# Antibody variants against an acetyltransferase domain

The target was an acetyltransferase domain-containing protein, and the sequence used may represent just one of its domains. The binding site combined a helical surface, neighboring strands with several aromatic residues, and loops carrying acidic side chains.

Target sequence: MKIIDASLVEIIDRCRELIDSAMSEAGLPNRRAVPDRSIYRILSEGTDSFGLIVEDQGKPIGFASVFVFTHQHSGETFAQNDAIYLAPEYRNTSIGGRLAVLAERKAIEAGAKFFLWDVPEDSPLAKALKKRVQGRKHLLFFKEL

Starting antibody Fv, 241 residues: VH: QVQLVQSGAEVKKPGSSVKVSCKASGGTSDVTIFSWVRQAPGQGLEWMGWIMLRNGKTNYAQKFQGRVIITADESSNTAYMELNSLKSEDTAVYYCAKYSINLYLYGGRIVIVEEYIWGQGTMVTVSS VL: DIVLTQTPLSLPVSLGDQASISCRSSQSLQDSYGINYLHWYLQKPGQSPKLLIYKVSNRASGVPDRFSGSGSGTDFTLKISRVEAEDLGVYFCSQDIDYLYETFGAGTKLELK

Predicted complex (target, then binder):
Amino acid sequence: MKIIDASLVEIIDRCRELIDSAMSEAGLPNRRAVPDRSIYRILSEGTDSFGLIVEDQGKPIGFASVFVFTHQHSGETFAQNDAIYLAPEYRNTSIGGRLAVLAERKAIEAGAKFFLWDVPEDSPLAKALKKRVQGRKHLLFFKEL
Amino acid sequence: QVQLVQSGAEVKKPGSSVKVSCKASGGTSDVTIFSWVRQAPGQGLEWMGWIMLRNGKTNYAQKFQGRVIITADESSNTAYMELNSLKSEDTAVYYCAKYSINLYLYGGRIVIVEEYIWGQGTMVTVSS
Amino acid sequence: DIVLTQTPLSLPVSLGDQASISCRSSQSLQDSYGINYLHWYLQKPGQSPKLLIYKVSNRASGVPDRFSGSGSGTDFTLKISRVEAEDLGVYFCSQDIDYLYETFGAGTKLELK
């Protein structure tokens, strides 16, 4: 298993089944991901984002997409995952942790001073972050209207 | 409100060059692309090319490849279009358009905000 | 290159009429997620073009709801339910499915009879 650099549009194109699985697993019922490909194409050309694909023998089994942006009030540079997902059958391996560590390293290389992880509270990644990361935690509540 | 202000009208002889400027007011964005589009009198719109402000990457329509040079200056938030070897059929209004993306953090989530605006146009007349 | 063919090229109307403008693409403008990259502009006399509708059916900010767009793949339509004097001008369709490489239709002039 290896982790490779990818553009955001490469993730959209190569990881369609993984994106659909991620939405089914963690999303609101009956919602399907319809990424705005035009925006992701533009972001793929800049330094305001990056992507990673986890491969097993050339097959995508996970991904991370990360935005890097400057906070409008502080002027500090932040990174936040746009998405992160690992196929369930690979979650008992070290590859998920390696993906998260590499995402943070690439965010530092892109000039980020902070990384904001947005993950489901009961996810394996949330559990790993609670153990490894000394930082603030915030709750996000979704209410369907 | 962001505005695009282009340089003034120009009259050129065949075989010469023209350079049109396009200055954006306001602050810079996380991603900014300047595009150039022309319109000959009584004709439709013809895309010429674009430049990404931050990294200088360009893309040109095949028709203009080798004759057009698009540049930008991030510090002045200004793009330039130079068209070489002018011909009478290059007589047109030349527009710049700015596409920008800003990423904002609201409630711990990223919001993507797009903006797309056009300049007022610059008439370039090519006559002997 | 992707060619956009607009019909009609000239559309004479009376105020209050419905108007319909067609744009046909030489290639599909639909991506693998079902998004169509077809846009509509209005250029009033002496003005630069202004975006009306993006991605087929989304009205730009400040565009009245009498403007609507529909279509997919290669065939697209702009409709004006009740033409007002401020709607007169030239309408262009455009596409940018291939990464900001934009092409335009020839335009449709909406004018009084």

All structures and binding effects described here were computed, not measured. Numbering runs sequentially along each chain rather than following an antibody scheme. Each variant was compared with the parent sequence, the best design up to that point.

## 1. Heavy-chain Ile101Val

Ile101, in CDR-H3, rested against target Ile42. Shortening it to valine strengthened the modelled interaction, and this variant became the parent sequence. Valine only grazed target Ile42 and Leu43, but heavy-chain Leu103 now reached Leu43, and heavy-chain Arg54 gained contact with target Thr47 and a hydrogen bond to the Gly46 backbone. The smaller side chain may have let its neighbors settle closer.

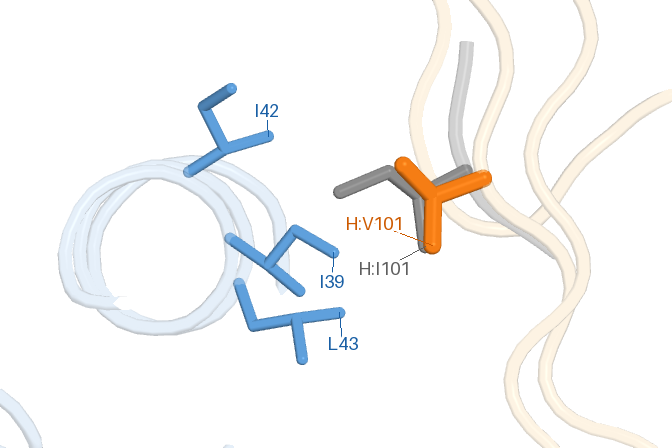
Heavy-chain Ile101Val beside target Ile39, Ile42 and Leu43, with the old side chain gray, the new one orange and the target's residues blue. In every panel, a dashed line is a polar contact in that particular model; only those that persist from model to model count as bonds in the text.

## 2. Heavy-chain Met52Leu/Gly108Asn

Met52 in CDR-H2 lay against target Glu45 and Gly46, while the backbone of Gly108 in CDR-H3 hydrogen-bonded to target Gln80. The modelled interaction was essentially unchanged, so the parent sequence stayed. Both replacements preserved these contacts, which probably explains the tolerance, although heavy-chain Ile110 lost its own backbone bond to Gln80.

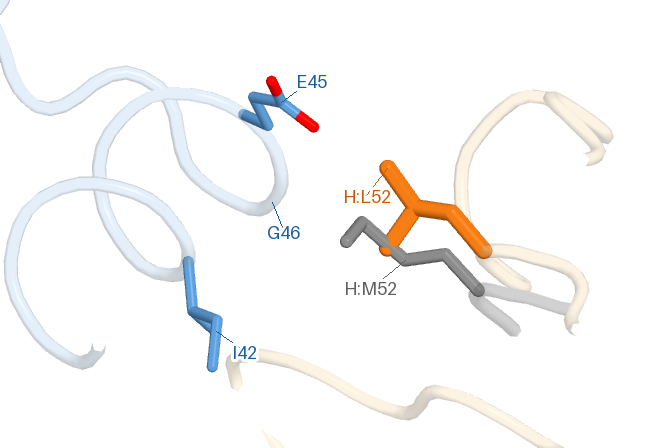
Heavy-chain Met52Leu with target Ile42, Glu45 and Gly46.

## 3. Heavy-chain Leu105Arg

Leu105 in CDR-H3 touched target Phe69, His71 and Leu116, and its backbone bonded to Gln72. Arginine left the modelled interaction about where it was and was not adopted. It kept only the Phe69 and Leu116 contacts, and heavy-chain Ile110 lost its bond to target Gln80. Arginine's hydrocarbon stem may have partly stood in for leucine.

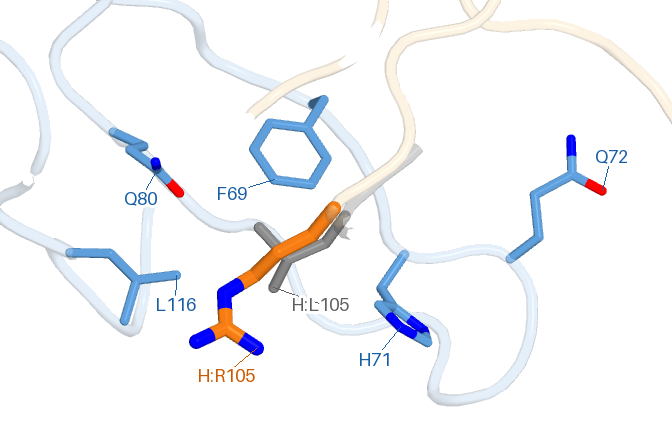
Heavy-chain Leu105Arg among target Phe69, His71, Gln72, Gln80 and Leu116.

## 4. Light-chain Leu100Glu

Leu100, in CDR-L3, had no consistent target contact in the parent sequence. Glutamate made no appreciable difference to the modelled interaction and was set aside. Both it and light-chain Asp98 formed salt bridges with target Arg41. Such pairs can yield little when they mainly replace favorable contacts with water.

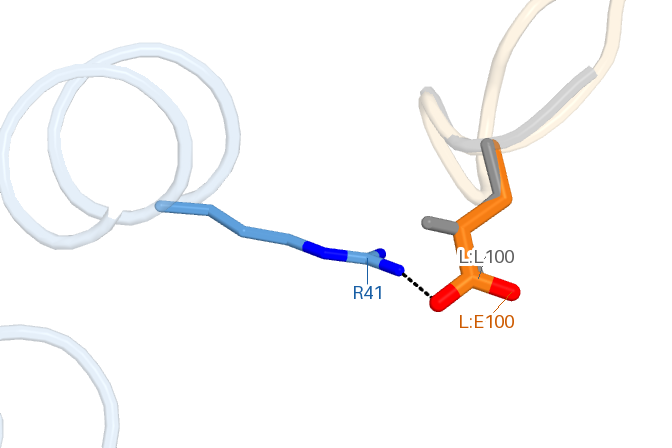
Light-chain Leu100Glu next to target Arg41.

## 5. Heavy-chain Arg54Phe/Gly107Arg

Arg54 in CDR-H2 contacted target Gly46 and Thr47, bonded to the Gly46 backbone and formed a salt bridge with Asp48. Gly107 in CDR-H3 just brushed target Leu140. The modelled interaction became much weaker, and the pair was dropped.

Phe54 lay against target Glu45 and Gly46 without either polar bond, and Arg107 found no stable partner. Heavy-chain Asp30 also came near the like-charged target Asp48. Losing the arginine at this acidic loop was a plausible cause, but replacing a flexible glycine could also have contributed.

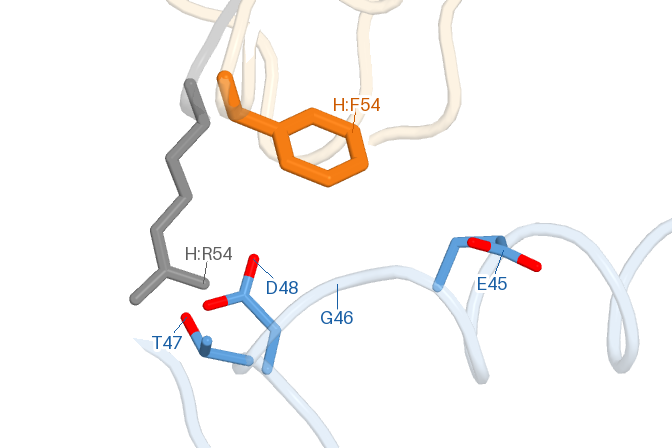
Heavy-chain Arg54Phe beside target Glu45, Gly46, Thr47 and Asp48.

## 6. Heavy-chain Tyr99Asp

The ring of Tyr99 in CDR-H3 leaned on target Ile42. With aspartate, the modelled interaction weakened sharply, and the parent sequence was retained. No reliable binding arrangement emerged, so new contacts could not be assigned. A short, charged side chain was probably a poor substitute for a ring covering this hydrophobic spot.

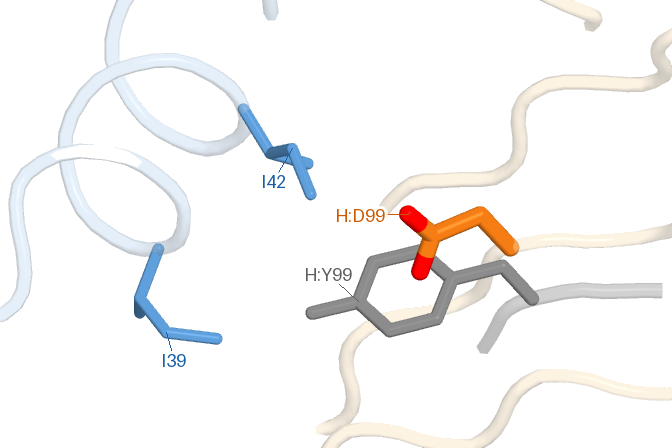
Heavy-chain Tyr99Asp with target Ile39 and Ile42.

## 7. Heavy-chain Glu114Lys

Glu114 in CDR-H3 touched target Ile39 and sat near the like-charged Asp36. Reversing its charge made the modelled interaction far weaker, and the mutation was discarded. Lysine kept the Ile39 contact and even formed a salt bridge with Asp36. However, heavy-chain Arg54 lost its Gly46 hydrogen bond and Thr47 contact, and heavy-chain Val31 left Gly46. Fixing one charge pair may have shifted the antibody at the expense of another patch.

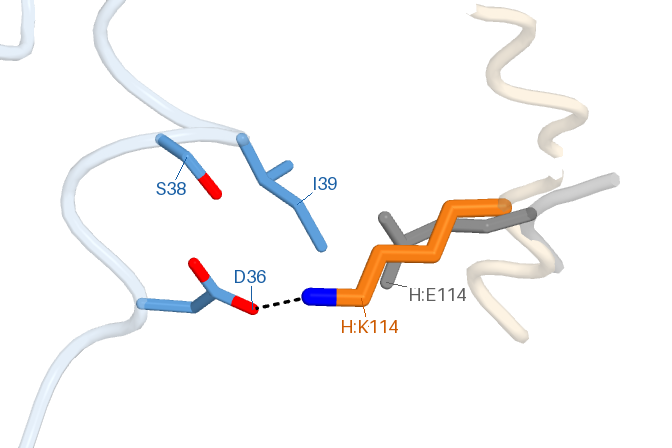
Heavy-chain Glu114Lys near target Asp36, Ser38 and Ile39.

## 8. Heavy-chain Tyr104Glu

Tyr104 in CDR-H3 contacted target Gln72. Glutamate gave a stronger modelled interaction and entered the parent sequence. It touched the same residue, so the contacts did not explain the gain. A smaller, more soluble side chain may have suited this polar spot.

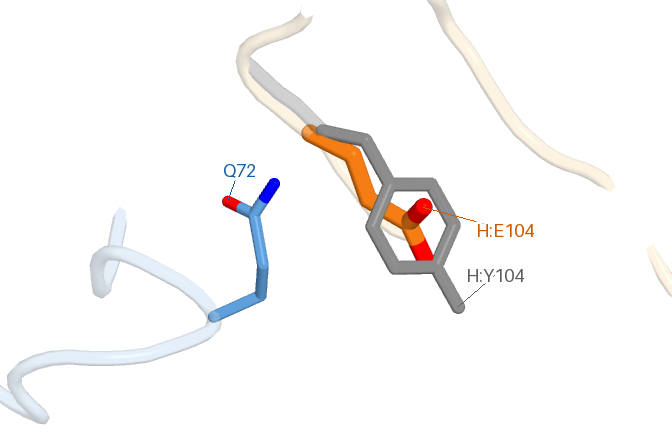
Heavy-chain Tyr104Glu beside target Gln72.

## 9. Heavy-chain Val101Ala/light-chain Tyr37Phe

Heavy-chain Val101 lightly touched target Ile42 and Leu43. Light-chain Tyr37, in CDR-L1, lay against target Ser38 and hydrogen-bonded to Asp36. Together the mutations weakened the modelled interaction, and neither was kept. Alanine only skimmed target Ile39, while phenylalanine retained Ser38 but lacked the hydroxyl for the Asp36 bond. Either reduced packing or the missing bond could have been responsible.

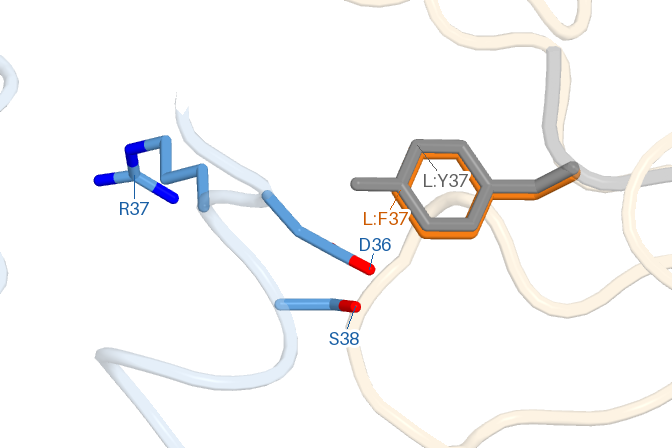
Light-chain Tyr37Phe with target Asp36, Arg37 and Ser38.

## 10. Heavy-chain Ile110Val

Ile110 in CDR-H3 sat against target Phe67, Phe69 and Gln80, with a backbone bond to Gln80. The modelled interaction was weaker with valine, leaving the parent sequence in place. The local contacts all survived, but light-chain Tyr37 lost its bond to target Asp36, and light-chain Tyr99 lost its bond and contact with target Glu45. In this background, the shorter side chain may have altered how the antibody sat.

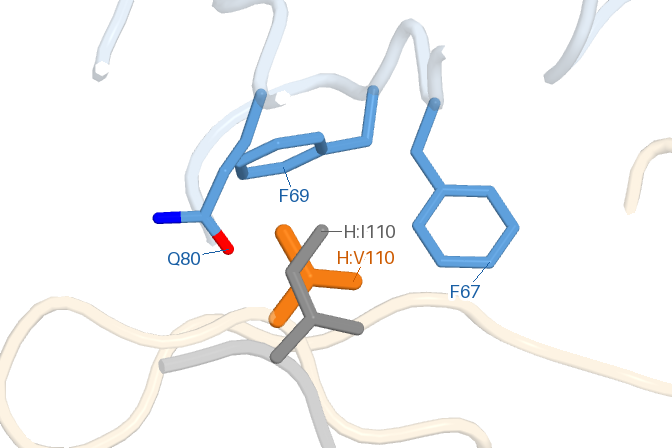
Heavy-chain Ile110Val against target Phe67, Phe69 and Gln80.

## 11. Light-chain Asp96Thr

Asp96 in CDR-L3 made no lasting contact with the target. The modelled interaction held level with threonine, which was not carried forward. The new residue also lacked a target partner, consistent with a position contributing little directly.

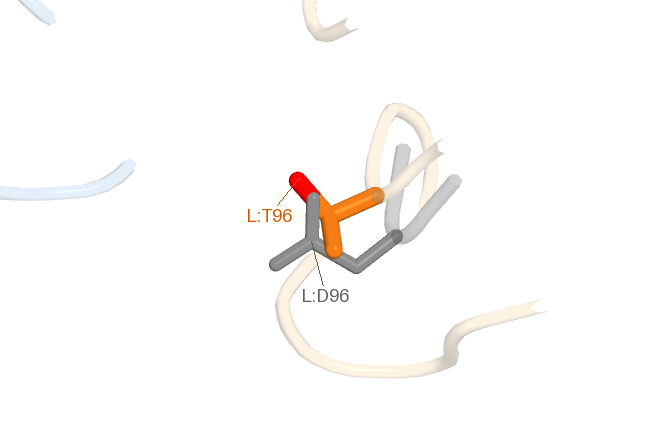
Light-chain Asp96Thr, with no target residue close enough to be drawn.

## 12. Heavy-chain Leu103Asn

Leu103 in CDR-H3 nestled among target Leu43, Phe67 and Phe69. Asparagine weakened the modelled interaction and was not retained. It bonded to the backbone of target Asp48 but kept only Phe67 of the three hydrophobic partners. Heavy-chain Asp30 gained backbone bonds to target Thr47 and Asp48, while heavy-chain Val31, Ile33 and Asn55 lost contacts. The added hydrogen bonds apparently could not make up for the lost packing.

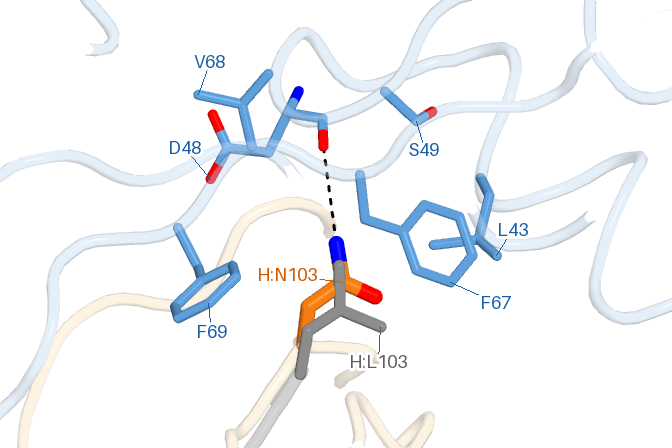
Heavy-chain Leu103Asn near target Leu43, Asp48, Phe67 and Phe69.

## 13. Heavy-chain Ile110Val/Glu115Ser

Ile110 contacted target Phe67, Phe69 and Gln80, while Glu115, also in CDR-H3, had no regular target partner. The modelled interaction grew stronger, and both mutations joined the parent sequence. Valine preserved the local contacts, and serine gained none.

Since Ile110Val alone had been unfavorable in the same parent sequence, Glu115Ser evidently made the difference, though it was never tried with Ile110. An indirect effect on loop shape or charge was possible, but the contacts offered no explanation.

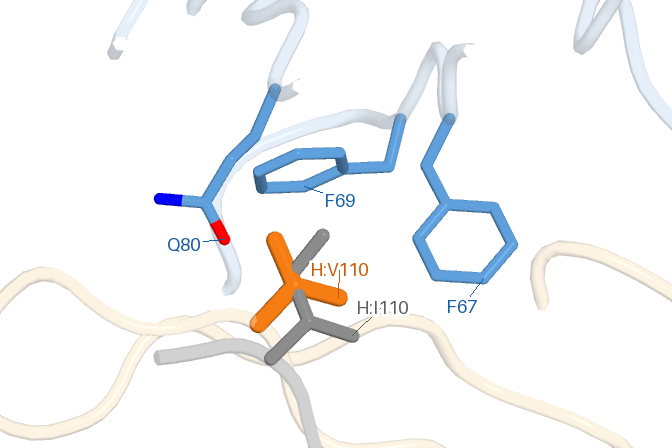
Heavy-chain Ile110Val, one mutation of the pair, with target Phe67, Phe69 and Gln80.

## 14. Heavy-chain Glu104Tyr

This mutation restored the original tyrosine where Glu104 touched target Gln72. A much weaker modelled interaction resulted, so glutamate stayed. Tyrosine still contacted Gln72, again leaving the cause unclear, but the preference for glutamate had now appeared in two backgrounds.

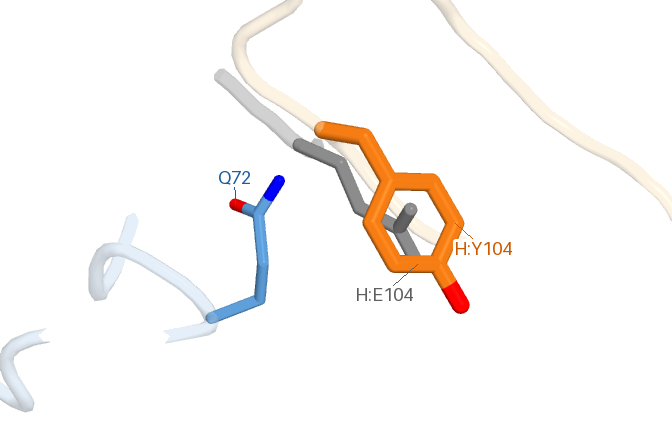
Heavy-chain Glu104Tyr beside target Gln72.

## 15. Heavy-chain Leu103Pro/light-chain Ile35Phe

Heavy-chain Leu103 contacted target Leu43, Phe67 and Phe69, and light-chain Ile35 in CDR-L1 touched target Val34 and Asp36. This variant greatly weakened the modelled interaction and was dropped. Phenylalanine added a contact with target Pro35. Proline touched target Asp48 and Phe67 but lost Leu43 and Phe69, and heavy-chain Glu104 and Leu105 lost their links to target Gln72. Proline may have distorted the loop as well as reducing packing, though the two mutations were not tested separately.

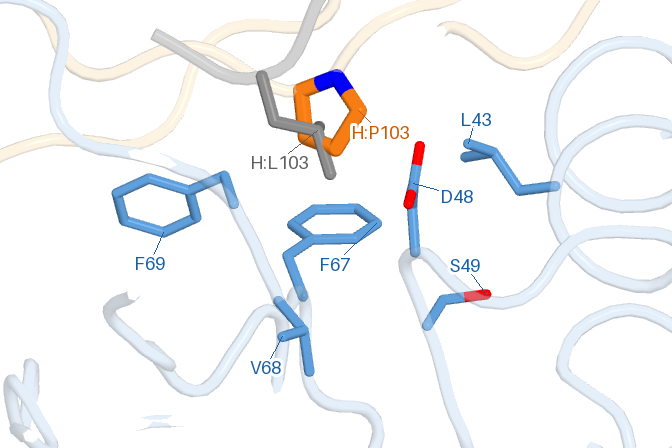
Heavy-chain Leu103Pro near target Leu43, Asp48, Phe67 and Phe69.

## 16. Heavy-chain Val101Ser

In this parent sequence, Val101 rested on target Ile39. The modelled interaction weakened with serine, and valine was kept. Serine made only glancing contact with target Ile42 and Leu43, and heavy-chain Ile112 lost target Phe67. Taken with the isoleucine and alanine variants, this suggested a need for a compact side chain with some hydrophobic bulk.

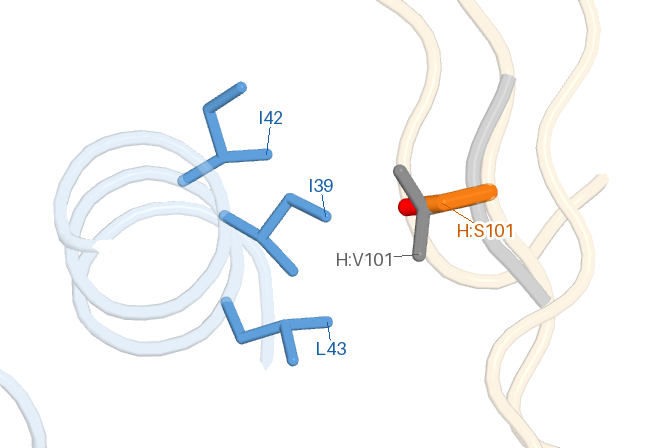
Heavy-chain Val101Ser beside target Ile39, Ile42 and Leu43.

## The resulting design

Variant 13 was the best overall, carrying heavy-chain Ile101Val/Tyr104Glu/Ile110Val/Glu115Ser and an unchanged light chain. Its modelled interaction was far stronger than that of the starting design, and its interface was predicted with confidence.

Final sequence: VH: QVQLVQSGAEVKKPGSSVKVSCKASGGTSDVTIFSWVRQAPGQGLEWMGWIMLRNGKTNYAQKFQGRVIITADESSNTAYMELNSLKSEDTAVYYCAKYSVNLELYGGRVVIVESYIWGQGTMVTVSS VL: DIVLTQTPLSLPVSLGDQASISCRSSQSLQDSYGINYLHWYLQKPGQSPKLLIYKVSNRASGVPDRFSGSGSGTDFTLKISRVEAEDLGVYFCSQDIDYLYETFGAGTKLELK

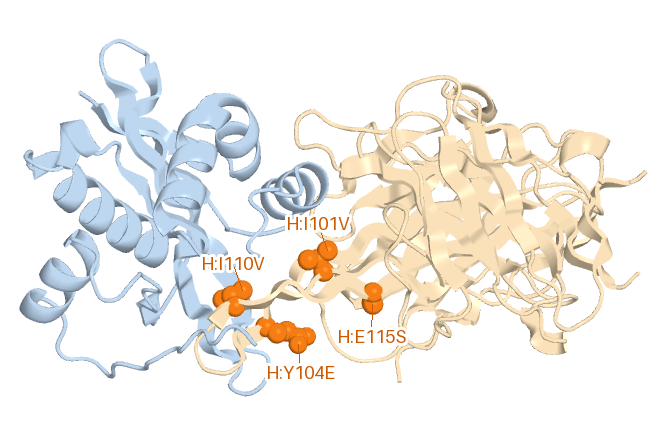
The whole final complex, with the target pale blue, the binder pale orange and the side chains that differ from the start as orange spheres.

## What the target wants from a binder

The predictions favored hydrophobic coverage of target Ile39, Ile42, Leu43, Phe67 and Phe69, largely by CDR-H3. In the heavy chain, that meant a ring at Tyr99, a compact valine at 101 and leucine at 103. They also favored glutamate over tyrosine at heavy-chain 104, beside target Gln72, and valine at 110 when accompanied by serine at 115. Heavy-chain positions 52, 105 and 108 tolerated the replacements tried.

Polar contacts surrounded this core. Heavy-chain Arg54, Lys57 and Arg109 paired with target Asp48, Glu45 and Asp118, respectively, while light-chain Tyr37 and Lys55 engaged target Asp36. These look worth preserving, although none was mutated on its own.

The predictions argued against small polar replacements at heavy-chain 99, 101 and 103, lysine at 114, and probably proline at 103. Extra salt bridges to target Arg41 or Asp36 brought no predicted benefit, so a new charge pair is best judged by its effect on the whole interface.